Student: Our target is a YokE-like PH domain-containing protein from Streptococcus, and our binder is a 69-residue minibinder.

Target: MFKYYQPDYINRVKAELGYDSDSLNINVRNNAASFGRIMLLGHLAALTSKFYHLFLEKDGLLFIQRGTYSNKLLKDKSFFISHDAIQEVVLKKGPISYKMTIVDTENKKTHFLINKVLLGAPWQKESLAKLIEIYG

Starting binder: DELTDLAKAIAKAKSFSEYIKYGKKFFKVLAKEGDSDEAIKILKENGIDPEFLQNIVQELLSFDDLEDD

Modelled complex:
């Protein structure tokens, strides 16, 4: 249970992508459903959220998408945002999660949610505290 | 305790709406002072798949449905 949240699995997948340094990492999810899409699609729109494992690499943020049901890390659905393309990262506290907003250099915003406590990832709380220390 | 009471409520839910309602409350309490490993134990003892519950609740939390009881 929760085998794809285990640190040795996560680090192995990252190394297979060519990133072999130890880095701050944390589970996040995409707050991607637009308000208009929610109004039109209802609960179906809710089921299209995307889950990621985020790594703070030297030169930027590495995201590896998880399979929606399996939670496997999908190497072919990874992407990288260079810190040179980031104007600001804003963290806003909520009752269950933090909202992370990445503002790029063109003032475009991307939103993620970060659970304060995550089943299967007992280290999530500590990673979040470090993230808040970096960007808070 | 509060997590145990909520796990029992989840297990007794008669609708998807009730399941989600109590699931959200479970994670709200967990976020305050809960322990991940203890929460898994409580859910399993009540016949609840912890990974399944978390996957469903997380999907729906993206709409800011984080209201008080």
């Amino acid at each position: 249970m929760f085998k794809y949240y285990q640190p040795d699995y996560i680090n192995r997948v990252k190394a297979e992508l060519g990133y072999d340094s130890d880095s701050l990492n944390i589970n996040v999810r995409n707050n991607a459903a637009s308000f208009g899409r929610i109004m039109l699609l209802g609960h179906l729109a809710a089921l299209t959220s995307k889950f990621y494992h985020l790594f703070l690499e030297k030169d930027g943020l590495l995201f590896i998408q998880r399979g929606t049901y399996s939670n496997k890390l999908l190497k072919d659905k990874s992407f990288f945002i260079s810190h040179d393309a980031i104007q600001e990262v804003v963290l806003k506290k909520g009752p269950i999660s933090y909202k992370m907003t990445i503002v790029d250099t063109e003032n475009k915003k991307t939103h993620f949610l970060i659970n304060k406590v995550l089943l299967g990832a007992p280290w999530q709380k500590e990673s979040l505290a470090k993230l808040i220390e970096i960007y808070g | 305790d509060e997590l145990t009471d909520l796990a029992k409520a989840i297990a007794k839910a008669k609708s998807f709406s009730e399941y989600i309602k109590y699931g959200k409350k479970f994670f709200k309490v967990l976020a305050k002072e809960g322990d991940s490993d203890e929460a898994i134990k409580i859910l399993k003892e009540n016949g609840i798949d912890p990974e399944f519950l978390q996957n469903i609740v997380q999907e729906l939390l993206s709409f800011d449905d984080l209201e008080d009881d």

What does the site look like?

Tutor: The target offers hydrophobic side chains, including Phe2, Phe51, Ile96 and Leu119, alongside backbone groups that can form hydrogen bonds. All structures and outcomes here are computed predictions, not measurements. Each variant carries swaps in the binder and is compared with the incumbent, the best design so far.

Student: Is Glu51Lys with Gln58Met and Leu61Ile beneficial, detrimental or neutral?

Tutor: Neutral in the prediction, so the start stays. Lys51 still touches target Phe2, but trades hydrogen bonds to Phe2 and Asn71 for one to Ser70's backbone. Met58 rests against target Phe51 and Asn115 without glutamine's hydrogen bonds, and Ile61 keeps target Ile96.

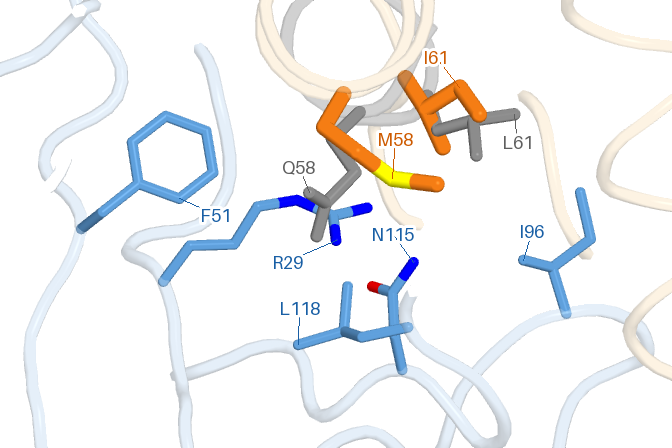
Gln58Met and Leu61Ile near target Phe51, Ile96 and Asn115, with old side chains gray, new ones orange and target residues blue. Each close-up shows one of several predicted models, with close polar atoms joined by dashes; the text counts only contacts that most of the models share.

Student: Is the Leu43Phe, Asn55Asp variant a tighter or looser binder?

Tutor: Looser, as modelled. Phe43 in helix 3 reaches target Leu119 more fully, but Asp55 in helix 4 loses the hydrogen bond to target Asn71. That loss may outweigh the added packing.

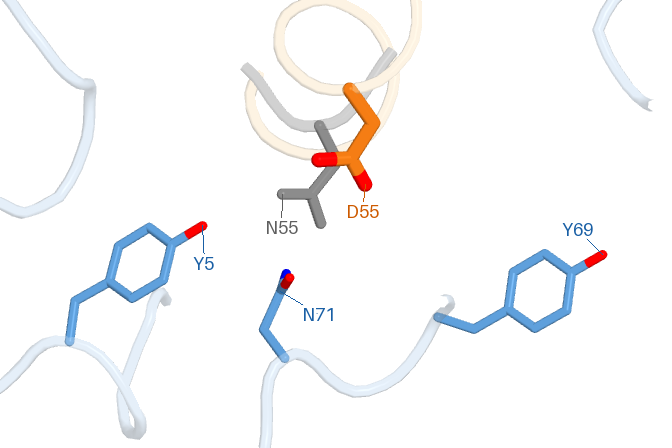
Asn55Asp near target Tyr5, Tyr69 and Asn71.

Student: Would you rate Lys28Tyr with Glu59Phe positive, negative or null for affinity?

Tutor: Null is the prediction. Tyr28 in helix 2 meets target Ile96 as lysine does. Phe59 in helix 4 extends beyond target Ala46 to Phe51, Thr68 and Tyr69, yet the extra contact brings no evident gain.

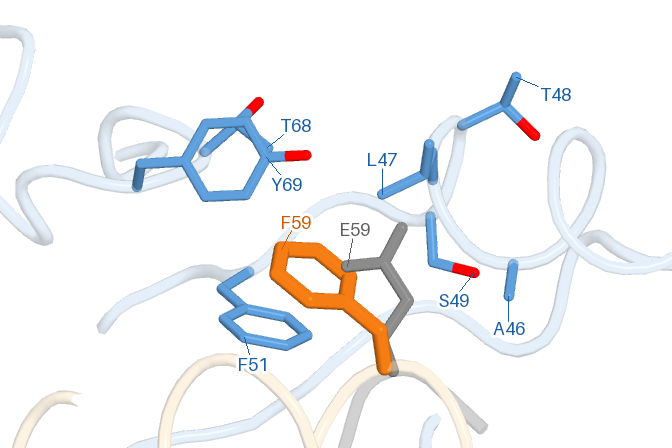
Glu59Phe near target Ala46, Phe51, Thr68 and Tyr69.

Student: How do Phe27Leu, Gln54Asn and Gln58Leu affect the favourability of binding?

Tutor: It is predicted to fall sharply, with no reliable placement of the binder. In the incumbent, Phe27 and Gln54 both press against target Leu119, and Gln54 also bonds to its backbone. Shortening both may undermine that patch.

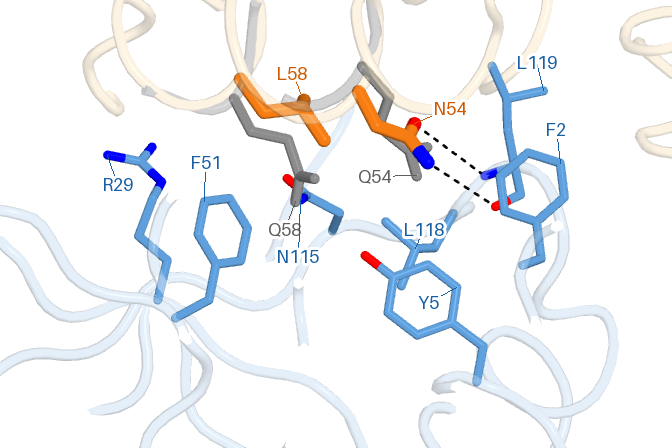
Gln54Asn and Gln58Leu with target Phe51, Asn115, Leu118 and Leu119.

Student: Do Ile20Val, Gln58Leu and Leu61Ile cost us anything?

Tutor: No, predicted binding holds, and the incumbent stays. Position 20 makes no lasting contact either way. Leu58 replaces the hydrogen bond to target Asn115 with packing, and Ile61 adds a backbone bond to target Arg29. Since Leu58 is tolerated here, suspicion for the previous loss shifts to positions 27 and 54.

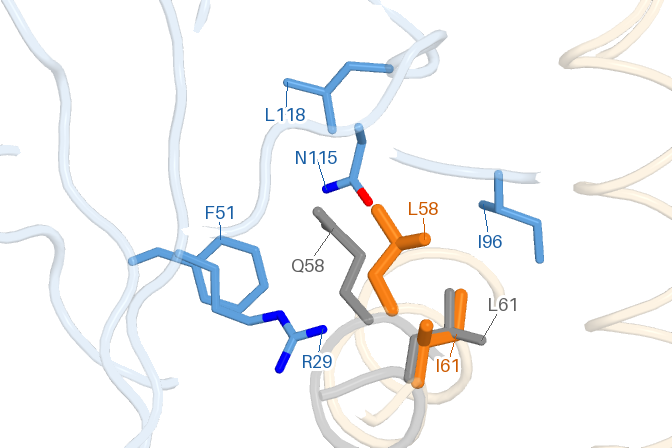
Gln58Leu and Leu61Ile near target Arg29, Ile96 and Asn115.

Student: Where does Lys24Trp with Gln54Leu land relative to the incumbent?

Tutor: Far below it in the prediction, leaving no trustworthy complex to inspect. Leucine's side chain cannot reproduce Gln54's hydrogen bond to target Leu119. Lys24 has no stable target contact, but a bulky tryptophan there could also interfere.

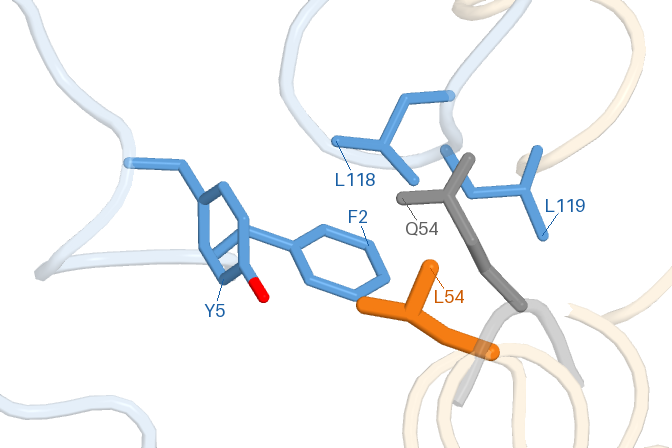
Gln54Leu with target Phe2, Leu118 and Leu119.

Student: Which label fits Lys24Trp with Ser36Trp?

Tutor: Strongly detrimental, as computed, and again the binding geometry is uncertain. Little Ser36 in helix 3 bonds to the backbone of target Leu118 and Gly120, where tryptophan may not fit. Both this variant and the previous one contain Trp24, however, so the cause stays open.

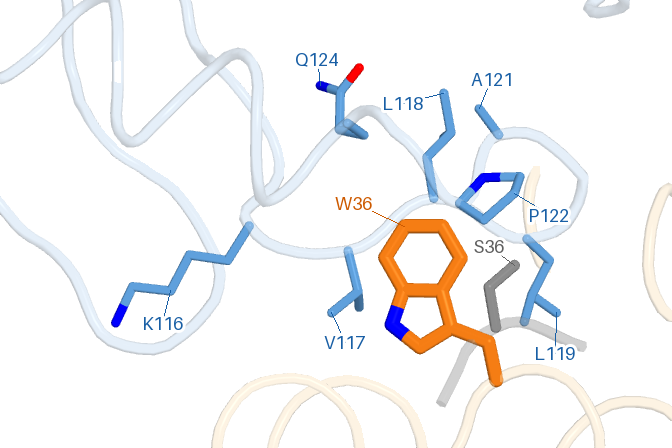
Ser36Trp with target Val117, Leu118, Leu119 and Ala121.

Student: Is Phe27Tyr with Glu59Pro tighter or looser?

Tutor: Much tighter by prediction, and it becomes the incumbent. Tyr27 keeps an aromatic ring against target Leu119. Where Glu59 touches target Ala46, Pro59 meets target Phe51 and forms a backbone hydrogen bond to Ser49. A compact, uncharged ring may seat this end of helix 4 better, though neither swap is isolated.

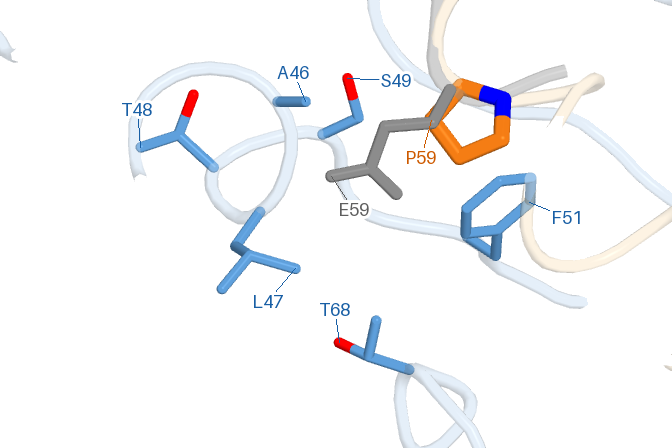
Glu59Pro near target Ala46, Ser49 and Phe51.

Student: How do you rate Gln54Asn with Leu61Ile?

Tutor: Negative for expected affinity. Ile61 preserves leucine's contacts. Asn54 retains the bond to target Leu119 but loses Leu118, and binder Ser36 loses its bond to that same leucine. An amide one carbon shorter may fit this target loop less well.

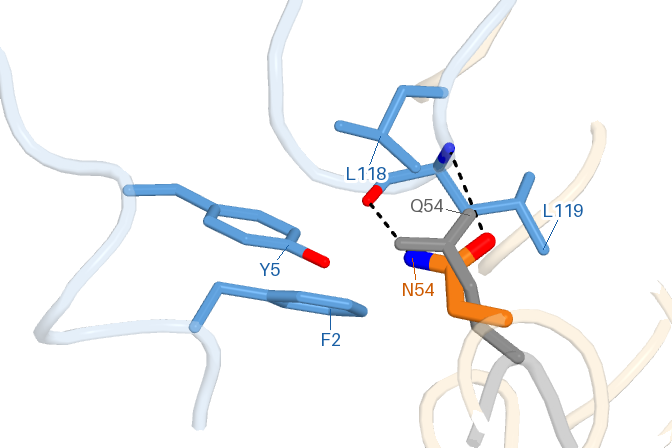
Gln54Asn near target Leu118 and Leu119.

Student: What happens to the favourability of binding with Gln54Asn and Asp64Lys?

Tutor: It drops steeply in the model. Asn54 only grazes target Leu118 and Leu119, with no hydrogen bond, and binder Ser36 again loses its bond to Leu118. Loop position 64 has no consistent partner before or after, so the contacts point toward Asn54, although the charge reversal could matter.

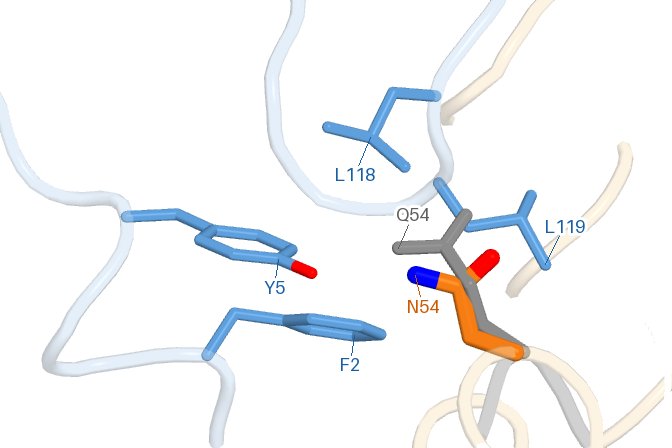
Gln54Asn near target Phe2, Tyr5, Leu118 and Leu119.

Student: Is there a cost to Ile48Val, Gln54Asn and Phe63Glu?

Tutor: Yes, much predicted binding is lost. Position 48 stays out of contact, and Asn54 lacks the bond to target Leu119. The incumbent's Phe63, in the tail, lies against target residues including Lys92, Tyr98 and Leu113. Glu63 instead bonds to target Ile96 and Ser97, which may be poor compensation for aromatic packing.

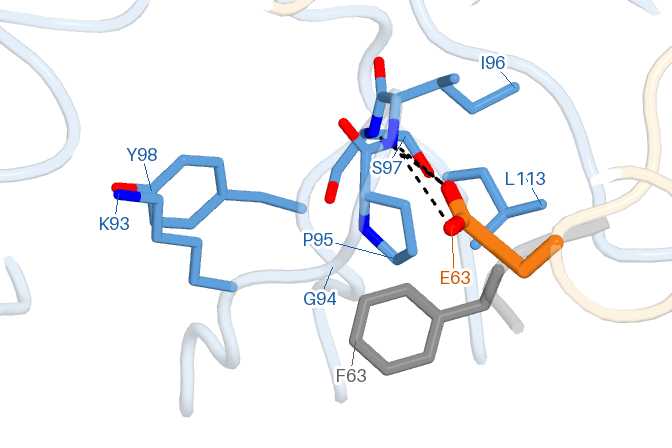
Phe63Glu near target Ile96, Ser97, Tyr98 and Leu113.

Student: Where does the Gln58Val, Leu61Ile, Asp64Lys variant land?

Tutor: Above the incumbent, as predicted, so all three swaps carry forward. Val58 keeps target Arg29 and Phe51, adding Leu118 and a backbone bond to Arg29. A branched hydrophobe plausibly suits the space between Phe51 and Leu118. Ile61 keeps the same partners and Lys64 only brushes target Pro95, but the gain belongs to the combination.

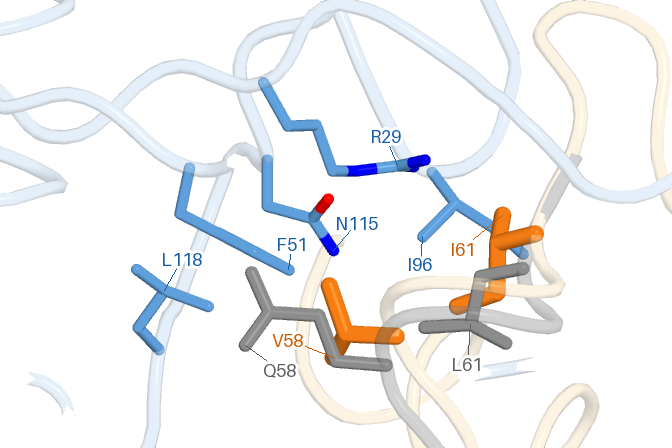
Gln58Val and Leu61Ile near target Arg29, Phe51, Ile96 and Leu118.

Student: How would you label Glu51Leu, Gln54Asn and Pro59Arg?

Tutor: Strongly detrimental in the model. Leu51 gives up target Met1 and the bond to Phe2's backbone. Binder Asn54 loses its packing and Ser36 its bond with target Leu118. Arg59 bonds to the backbone of target Ser49 and Thr68, but lacks the backbone bond that Pro59 now makes with target Ala33.

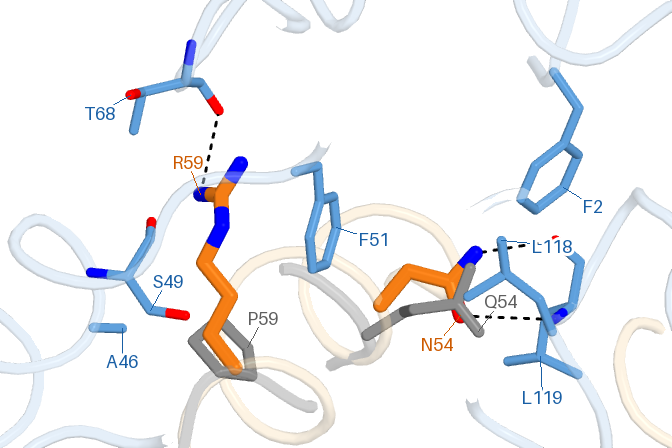
Pro59Arg and Gln54Asn near target Ser49, Thr68, Leu118 and Leu119.

Student: Does Tyr27Phe with Gln54Asn bind more tightly or more loosely?

Tutor: Far more loosely, by prediction. Both positions keep their partners, so their own contacts do not explain it. Elsewhere, binder Ser36 loses its bond to target Leu118, and binder Glu67 leaves target Pro95.

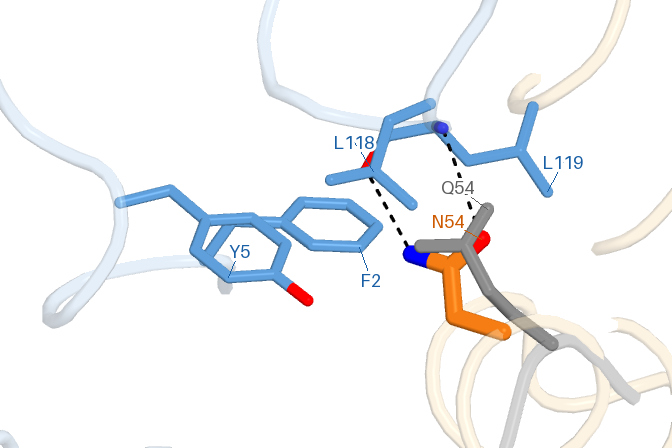
Gln54Asn beside target Phe2, Leu118 and Leu119.

Student: What is your rating for Lys44Arg with Glu51Met?

Tutor: Strongly negative for modelled affinity. Both positions let go of target Met1, and Met51 cannot supply glutamate's hydrogen bond to target Phe2. The binder shifts and its Ser36 bond to target Leu118 disappears, suggesting that the original pair helps hold it in register.

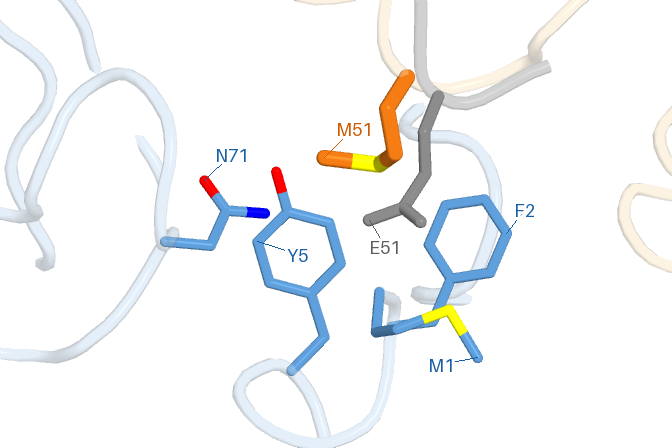
Glu51Met near target Met1, Phe2 and Asn71.

Student: How does the favourability of binding respond to Lys24Phe with Tyr27Val?

Tutor: It is computed to fall a long way. Both new side chains meet target Ile96, but position 27 abandons target Leu119, perhaps because valine is too short. Binder Lys44 and Pro50 also lose target Met1.

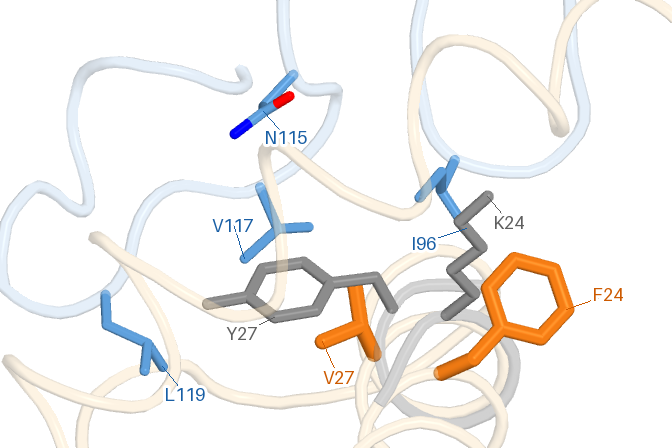
Tyr27Val and Lys24Phe near target Ile96, Val117 and Leu119.

Student: Which design is best overall?

Tutor: The one carrying Phe27Tyr, Gln58Val, Glu59Pro, Leu61Ile and Asp64Lys. It is predicted to bind far better than the start, with a confidently modelled interface.

Final binder: DELTDLAKAIAKAKSFSEYIKYGKKFYKVLAKEGDSDEAIKILKENGIDPEFLQNIVVPLISFKDLEDD

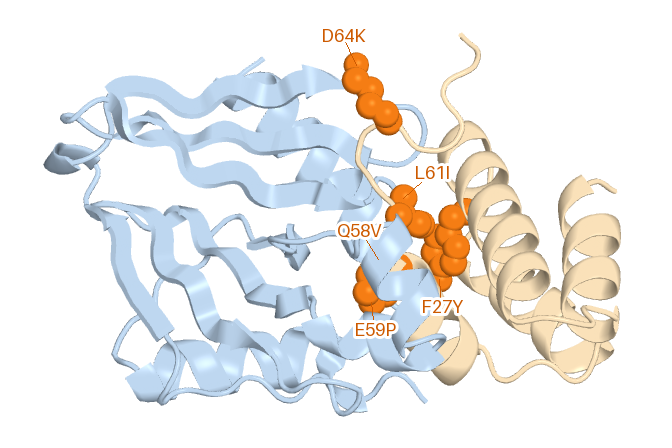
The final complex, with the target pale blue, the binder pale orange and side chains that differ from the start as orange spheres.

Student: So what does this target want from a binder?

Tutor: The predictions favour a close fit around the target's Leu118 and Leu119 loop, using the binder's aromatic Tyr27, small polar Ser36 and full-length amide Gln54, supported by hydrophobic Leu30 and Ile40. They favour compact Val58 and Pro59 against target Phe51, Lys44 and Glu51 at the target's Met1 and Phe2, and Asn55 beside target Asn71. In the tail, they favour leucine or isoleucine at 61 against target Ile96, and aromatic Phe63 near target Tyr98.

They disfavour variants that replace Gln54, remove the ring at 27 or 63, make 51 hydrophobic, or put large aromatics at 24 or 36. Because the swaps come in groups, each preference is an inference. Overall, the predictions favour preserving the hydrogen bonds to the target's Leu118 and Leu119 backbone over simply adding bulk.